# A nanobody against glutathione S-transferase, swap by swap

We start with a 112-residue nanobody that sits against a mostly helical patch of glutathione S-transferase from Neisseria weixii, touching it with all three CDR loops and part of its framework. Every structure and outcome here is a computed prediction, and none comes from the lab.

Here is the target: MKLWYSNTSPYVRKVRAVTVHHALGTQIEARLISATAFSEQAEHNRDTPLGRIPVLQTDEGTWLYSSNVIAGYLDAQGSSHSLYPQDDKRWAVLNLHDLAAGMLDNTVDMVGEKLLHPEAEWWQSRHEQIIRRNTRTLPVLADAIKPFDTELNIGTINAVCVIDFLRFRSALTQADTMAGLTELAVWTDEMNARYACLAATQPCA

And here is the starting binder: EVQLVESGGGLVQAGGSLRLSCVASGITFSRAVLAWYRQPPGNERDWVATIGPRNTKYADSVKGRFTVSRDNAKNTLYLQMNSLEPEDTATYYCWDENNWIWGQGTLVTVSS

The two are predicted to dock like this:
């Protein structure tokens, strides 16, 4: 399998966490994206018309274009305990995953604009809206986590991904102003210490 | 750059013990997630064990016989292999989960 990745993408982190959980590292040819957001890499462009990461090629040659599809595919390839419960927890796990994914989508859009544009060009009212939405979502996220405690599943993995991304990019996300983040950060630190797949995939510059 | 160098392989009789070492450079070792894999002659690489900062995980085939450990002061990962069997004959590889880098391997031969 072939994977395009970066060390700072929370969407890539989710996929990498699934690969570590299932010990699939030997089956993945990893390709680091080394260009800036404005540079094109000809090989990356040939592999995905969207120009996004992550993107995975299966052994059959099919390209998978989203972290959500890739994570589910890799979990199905693995022999470890499935991260996608099929019992009465199923919808709670998927809903936790999607709550975290929505926070990520909004946050990544804001961070991307701030990284790619001088401050004079920022859409400030939109960024303030995103920060307010994230702040009021944190207690909802905390409540969605509680039934799982420190259990590892695709929902709790994605919750770790969003909390760590908020902290990693704190100057751009204003994570230090978000009430309720401290308690979630304590939970996230325990998850990163408890599970090798989360420890190995923490964002770094 | 990241480099992993394995050593300590050799010939050992069945029932014997051996300790493998993997010296790492170019990483923040105390935060690393490292693994051992092995490749039996004519076969694919099999996962053996993974060590994170606070946890370890073992393949069922080696539980109770193999112990993975780390020395952060020496940037060294260890694999203590006890009660060796001829089926443990393989080239043993160190793997860095953070950077997806292999070592060169060290050969272990278990004679009956």
């Amino acid at each position: 399998m072939k994977l395009w990745y970066s060390n700072t993408s929370p969407y890539v982190r989710k996929v990498r966490a699934v690969t570590v959980h299932h010990a699939l590292g030997t089956q993945i040819e990893a390709r680091l994206i080394s260009a800036t957001a404005f540079s094109e890499q000809a090989e990356h462009n040939r592999d995905t018309p969207l120009g996004r990461i992550p993107v995975l090629q299966t052994d059959e040659g099919t390209w998978l274009y989203s972290s959500n599809v890739i994570a589910g595919y890799l979990d199905a390839q693995g022999s470890s305990h499935s991260l996608y419960p099929q019992d009465d927890k199923r919808w709670a796990v998927l809903n936790l995953h999607d709550l975290a994914a929505g926070m990520l989508d909004n946050t990544v859009d804001m961070v991307g604009e701030k990284l790619l544009h001088p401050e004079a060009e920022w859409w400030q009212s939109r960024h303030e809206q995103i920060i307010r939405r994230n702040t009021r979502t944190l207690p909802v996220l905390a409540d969605a986590i509680k039934p799982f405690d420190t259990e590892l599943n695709i929902g709790t993995i994605n919750a770790v991904c969003v909390i760590d991304f908020l902290r990693f990019r704190s100057a751009l996300t204003q994570a230090d102003t978000m009430a309720g983040l401290t308690e979630l950060a304590v939970w996230t630190d325990e998850m990163n210490a408890r599970y090798a797949c989360l420890a190995a995939t923490q964002p770094c510059a | 750059e990241v480099q992993l160098v394995e050593s300590g392989g050799g010939l050992v009789q069945a029932g014997g013990s051996l300790r493998l070492s993997c010296v790492a450079s170019g990483i923040t070792f105390s935060r690393a997630v490292l693994a051992w894999y092995r490749q039996p002659p004519g076969n694919e690489r099999d996962w053996v064990a993974t060590i994170g900062p606070r946890n370890t995980k073992y393949a069922d085939s080696v539980k109770g016989r193999f112990t993975v450990s780390r020395d952060n002061a020496k940037n060294t990962l260890y694999l203590q292999m006890n009660s060796l069997e001829p089926e443990d004959t393989a080239t043993y590889y160190c793997w860095d989960e953070n950077n997806w880098i292999w070592g060169q391997g060290t050969l272990v031969t278990v004679s009956s």

Numbering runs sequentially along each chain and follows no antibody scheme. In the binder's CDR1, Val33 rests on the target's Ala196, Ala199 and Ala200. CDR2 lies along the target's stretch from Glu190 to Ala199, while CDR3 gathers around the target's Arg16. From the framework, Tyr37 and Trp102 lean on the target's Thr26, and Trp47 on its Ala23. Each mutant is made from the running best, which for now is this design.

## 1. Trp95 to Asn and Trp100 to Met

With Trp95 to Asn and Trp100 to Met, the binder's predicted grip on the target loosens sharply. Both positions are in CDR3. Trp95 only grazes the target's Gly25, but Trp100 spreads across its Leu3, Arg16, Ile28 and Ala30. The mutant has no reliable pose. Losing that broad aromatic contact is a plausible cause, though we cannot separate the swaps.

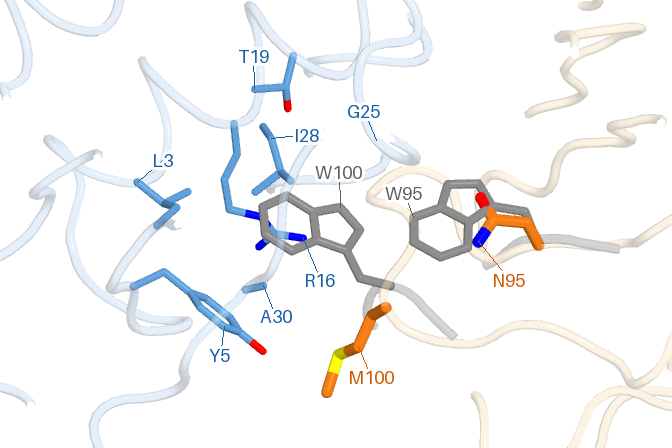
Trp95 to Asn and Trp100 to Met laid onto the earlier pose, with old side chains gray, new ones orange, and target residues, including Arg16, Gly25 and Ile28, blue. The close-ups each come from a single predicted structure, whose polar contacts are dashed; the text follows the consensus of the predictions, so the two can differ.

## 2. Asn55 to Leu

Introduced into the binder, Asn55 to Leu gives a predicted affinity that is badly compromised. Asn55, in CDR2, hydrogen-bonds to the backbone of the target's Arg194. Leucine is similar in size, but its side chain cannot make that bond, which may be why the mutant cannot be placed with confidence.

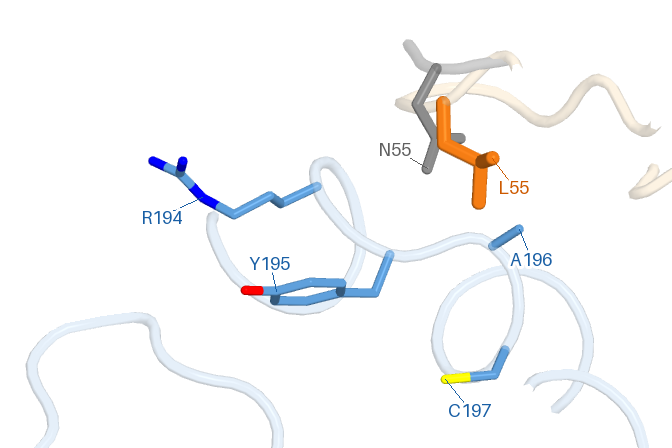
Asn55 to Leu laid onto the earlier pose, beside target residues Arg194, Tyr195 and Ala196.

## 3. Arg54 to Pro and Glu97 to Asp

Now we evaluate Arg54 to Pro with Glu97 to Asp, and the result is predicted to be a far looser binder than the running best. In CDR2, Arg54 forms a salt bridge with the target's Glu190 and rests on its Ala193. In CDR3, Glu97 hydrogen-bonds through its backbone to the target's Arg16 and lies against its Val20. Proline removes a charge and aspartate shortens a side chain, but without a trustworthy pose we cannot divide the blame.

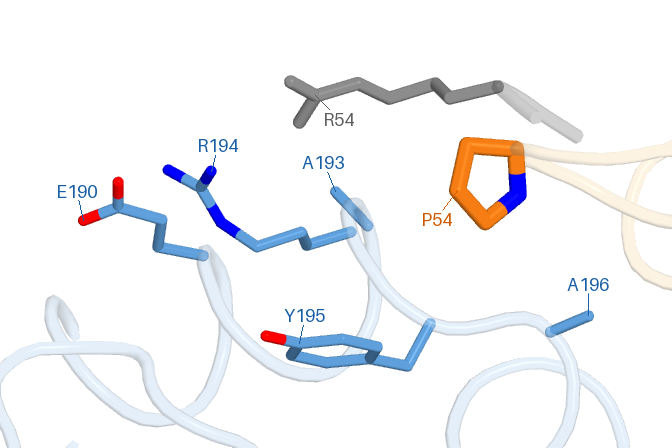
Arg54 to Pro, with target residues Glu190, Ala193 and Arg194.

## 4. Asn55 to Asp

The effect of Asn55 to Asp on predicted binding, judged against the running best, is a large improvement. Asparagine bonds to the backbone of the target's Arg194. Aspartate bonds instead to the backbone of Ala196, and settles against both Tyr195 and Ala196.

The shape hardly changes, but an amide becomes a carboxylate, a strong acceptor for backbone NH groups. That probably suits this spot, where a target loop runs into a helix. We carry Asp55 forward.

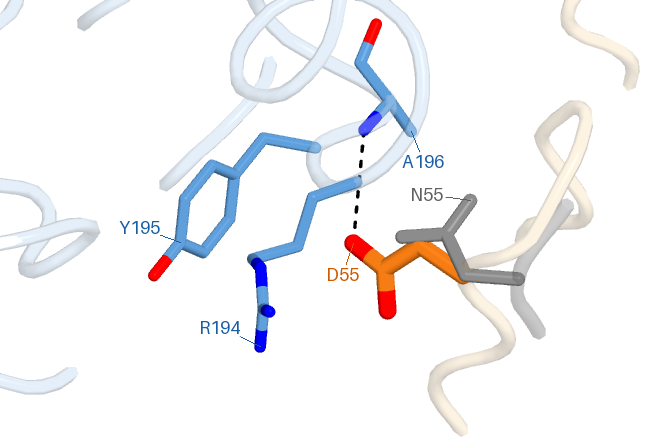
Asn55 to Asp, with target residues Arg194, Tyr195 and Ala196.

## 5. Arg54 to Gln and Asp55 to Leu

The verdict on Arg54 to Gln with Asp55 to Leu is greatly reduced predicted binding. Neutral glutamine cannot keep the salt bridge to the target's Glu190, and leucine cannot replace aspartate's bond to its Ala196. No convincing pose emerges. Leucine has already fared badly here alone, so we learn little about glutamine.

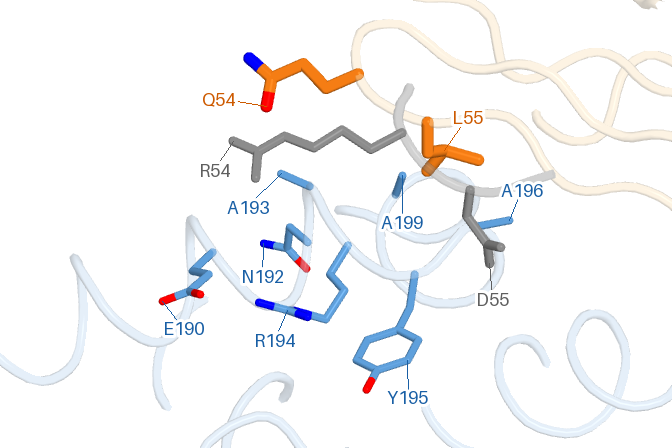
Arg54 to Gln and Asp55 to Leu, near target residues Glu190, Ala193, Tyr195 and Ala196.

## 6. Thr28 to Ser and Glu97 to Asp

Swap Thr28 to Ser and Glu97 to Asp, and the binder ends up much weaker in the prediction, with no dependable pose. Thr28, in CDR1, makes no lasting contact. Glu97 in the running best touches the target's Val20 and Ala200, and its backbone bonds to Arg16. Both mutants carrying Asp97 fare badly, which suggests that glutamate's extra methylene matters, although neither isolates that swap.

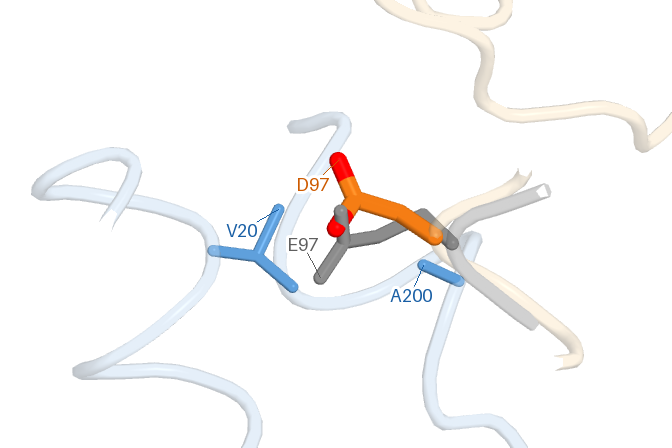
Glu97 to Asp, with target residues Val20 and Ala200.

## 7. Arg54 to Tyr and Asn98 to Thr

With Arg54 to Tyr and Asn98 to Thr, the modelled grip on the target loosens greatly. Tyr54 still touches the target's Ala193, but the salt bridge to Glu190 is gone, and the binder's Asp55 no longer rests on the target's Tyr195 and Ala196. In CDR3, Thr98 keeps asparagine's hydrogen bonds to the target's Arg16 and Ala200, though it loses the packing against Ala200. Most of the visible damage is in CDR2.

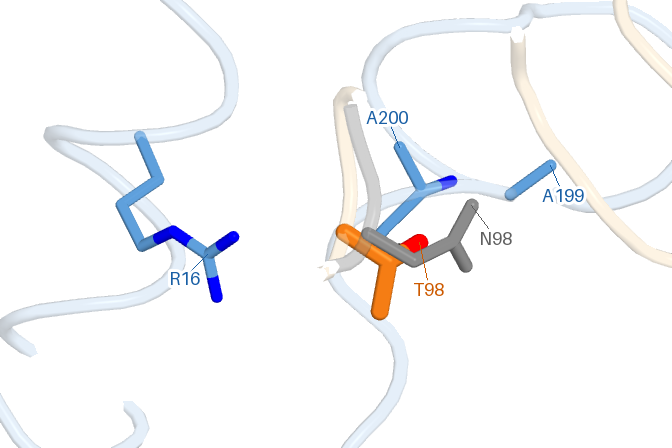
Asn98 to Thr, with target residues Arg16, Ala199 and Ala200.

## 8. Asp55 to Phe

Introduced into the binder, Asp55 to Phe leaves the computed affinity severely compromised. A bulky ring replaces the small carboxylate that bonds to the backbone of the target's Ala196, and the pose becomes uncertain. Taken with leucine, this suggests that the site needs a compact hydrogen-bonding group more than hydrophobic surface.

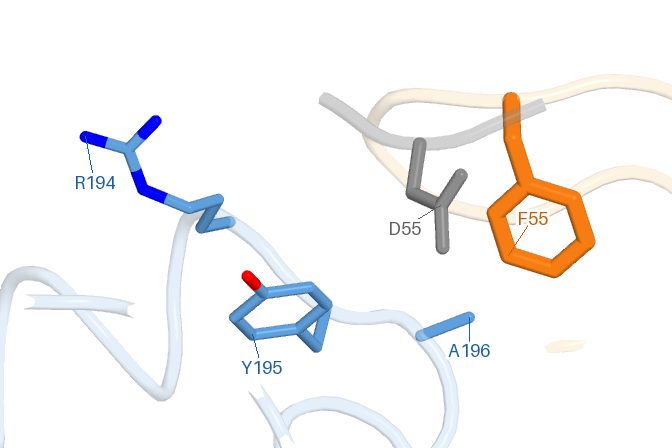
Asp55 to Phe, beside target residues Arg194, Tyr195 and Ala196.

## 9. Gly52 to Tyr

Here we evaluate Gly52 to Tyr, and the mutant is expected to bind far more loosely than the running best. Gly52, in CDR2, just brushes the target's Ala196. With tyrosine, the binder finds no clear placement. A light contact need not mean spare room: glycine may be what lets the loop come so close.

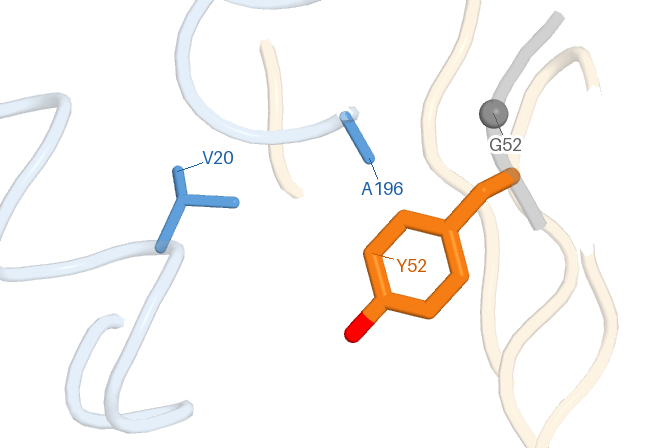
Gly52 to Tyr, with target residues Val20 and Ala196.

## 10. Asn98 to Thr

The effect of Asn98 to Thr alone on predicted binding is an improvement over the running best. Like asparagine, threonine bonds through its own backbone to the target's Arg16, bonds to the backbone of Ala200, and nestles against that alanine. So the contacts do not explain the gain, though a beta-branched side chain might steady the loop.

We keep Thr98 alongside Asp55. We can also infer that Tyr54 is the likely problem in mutant 7.

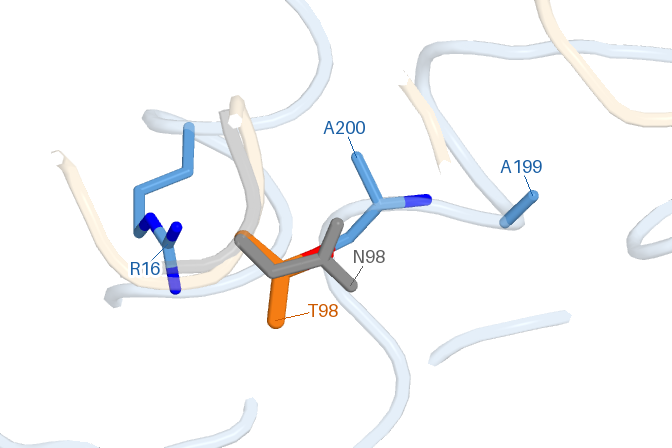
Asn98 to Thr, beside target residues Arg16, Ala199 and Ala200.

## 11. Gly52 to Gln

The verdict on Gly52 to Gln is sharply reduced binding in the prediction. Where glycine hardly reaches the target's Ala196, glutamine presses on it and hydrogen-bonds to the backbones of Arg194 and Ala196. The binder's Trp95 and Trp100 also gain contacts with the target's Thr26 and Ile28, respectively.

But look at the cost: the binder's Trp47 leaves the target's Ala23, Pro53 leaves Ala199, and Asp55 leaves Tyr195. Making room for glutamine seems to disturb the wider fit.

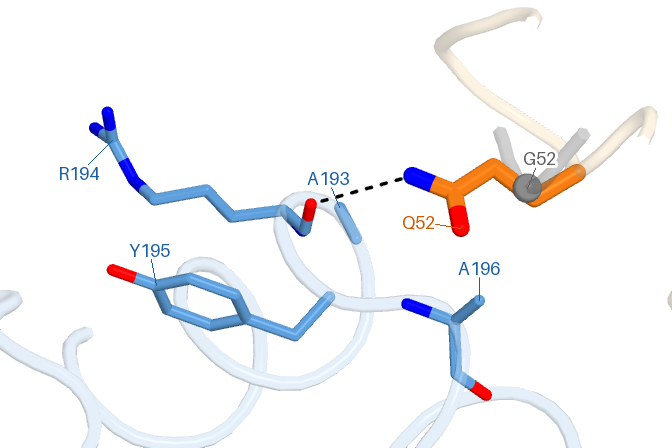
Gly52 to Gln, with target residues Arg194, Tyr195 and Ala196.

## 12. Arg54 to Pro

Swap Arg54 to Pro by itself, and we end up with a far weaker predicted binder. Arginine bridges to the target's Glu190 and lies against Ala193 and Arg194. Proline keeps only the Arg194 contact, and the pose shifts. The binder's Val33, Trp47 and Asp55 lose touch with the target's Ala199, Ala23 and Tyr195, respectively, while Trp95 picks up its Gly25 and Thr26, and Trp100 its Leu3.

Removing a positive charge near the target's Arg194 might sound helpful, but the salt bridge, or the backbone freedom that proline takes away, apparently matters more.

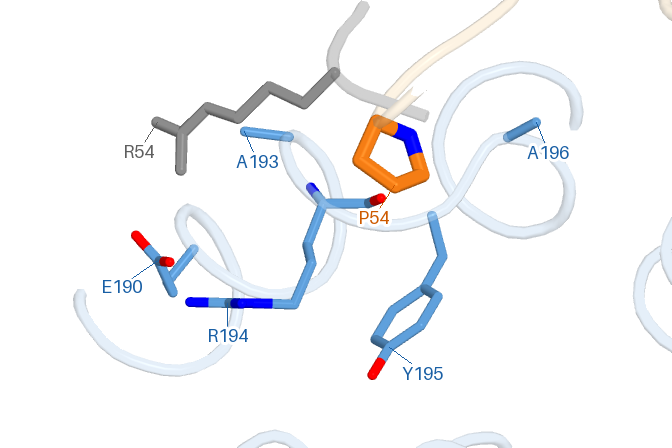
Arg54 to Pro, beside target residues Glu190, Ala193 and Arg194.

## 13. Val33 to Ile and Gly52 to Asp

With Val33 to Ile and Gly52 to Asp, the computed grip loosens drastically. Val33 sits against the target's Ala196, Ala199 and Ala200, and Gly52 skims the same Ala196. Both swaps add bulk there, and we get no reliable pose. The earlier glycine swaps make Asp52 a suspect, but isoleucine's own effect is unknown.

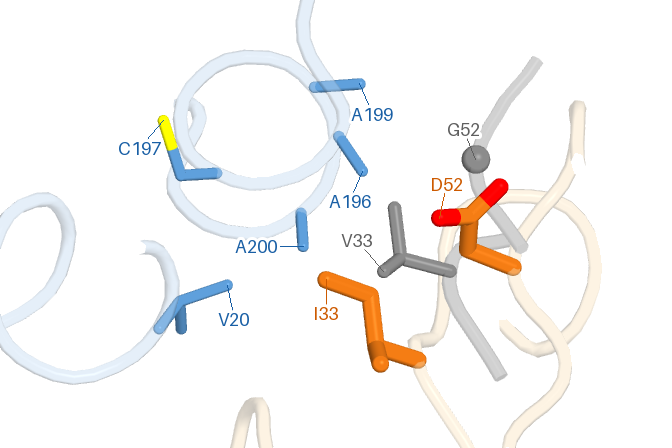
Val33 to Ile and Gly52 to Asp, near target residues Ala196, Ala199 and Ala200.

## 14. Gly52 to Val

Introduced alone, Gly52 to Val gives an expected affinity that is heavily compromised. Glycine's faint contact with the target's Ala196 gives way to an uncertain pose. Aromatic, polar and small hydrophobic replacements have now each fared badly, so this position probably depends on glycine's tiny size or its backbone flexibility.

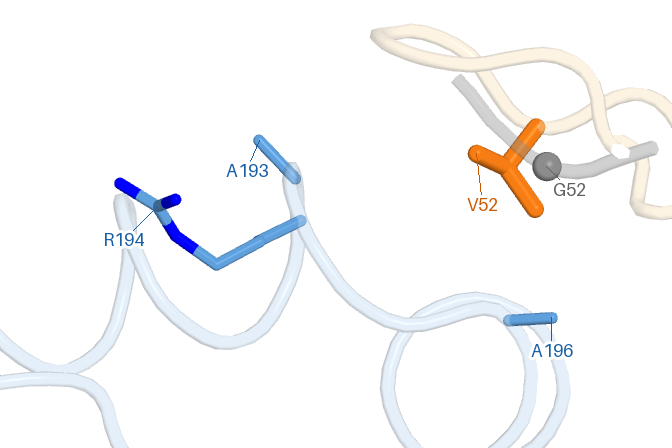
Gly52 to Val, with target residues Ala193, Arg194 and Ala196.

## 15. Pro53 to Thr and Thr98 to Asn

We now evaluate Pro53 to Thr with Thr98 to Asn, and the result is a looser predicted binder than the running best. In CDR2, position 53 trades its packing against the target's Ala199 for a hydrogen bond to the backbone of Ala193. Asn98 still contacts the target's Arg16 and Ala200, but lacks threonine's bond to the Ala200 backbone. Because this mutant undoes a helpful swap, we cannot pin the decline on Thr53.

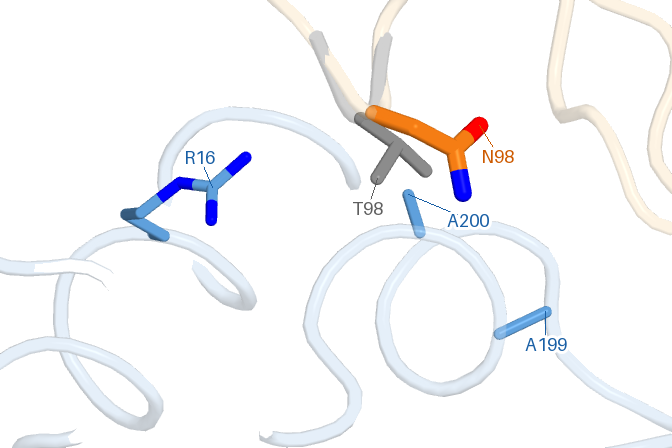
Thr98 to Asn, with target residues Arg16, Ala199 and Ala200.

## 16. Pro53 to Ile and Trp100 to Tyr

The effect of Pro53 to Ile with Trp100 to Tyr on modelled binding, judged against the running best, is an improvement. Isoleucine keeps proline's contact with the target's Ala199 and reaches Ala193 too. Next door, the binder's Arg54 gains a backbone-to-backbone hydrogen bond with Ala193, perhaps because removing proline lets the loop adjust.

Tyrosine covers the target's Tyr5, Arg16 and Ala30, as tryptophan does in the running best, and adds a hydrogen bond to Arg16, which suits a ring bearing a hydroxyl. Either swap or both could account for the gain, and we keep both.

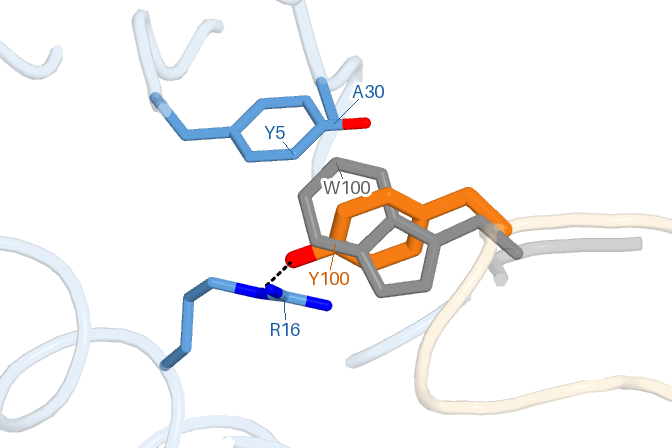
Trp100 to Tyr, with target residues Tyr5, Arg16 and Ala30.

## What this target wants from a binder

The best design overall carries Pro53 to Ile, Asn55 to Asp, Asn98 to Thr and Trp100 to Tyr. It is predicted to bind far better than the start, with a confidently modelled interface.

Here is its sequence: EVQLVESGGGLVQAGGSLRLSCVASGITFSRAVLAWYRQPPGNERDWVATIGIRDTKYADSVKGRFTVSRDNAKNTLYLQMNSLEPEDTATYYCWDETNYIWGQGTLVTVSS

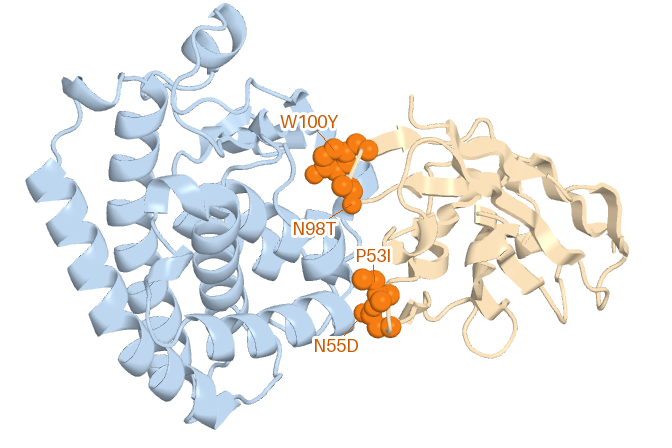
The whole final complex, with the target pale blue, the binder pale orange, and side chains that differ from the start as orange spheres.

In the binder's CDR2, the predictions favor glycine at 52, arginine at 54 to pair with the target's Glu190, and aspartate at 55 to meet the backbone of its Ala196. That aspartate brings the largest gain. In CDR3, they favor threonine over asparagine at 98, between the target's Arg16 and Ala200. Hydrophobic isoleucine at 53 and aromatic, hydrogen-bonding tyrosine at 100 are favored as a pair.

The binder's Val33, Trp95 and Glu97 seem worth keeping, though each is only ever changed alongside another swap. Its Tyr37, Trp47, Lys57 and Trp102 also contact the target but remain untested.

The predictions argue against adding a side chain at 52, giving up the arginine at 54, or putting a hydrophobic residue at 55. Above all, they favor keeping CDR2 closely seated on this alanine-rich surface, since new contacts that unsettle that fit appear to cost more than they bring.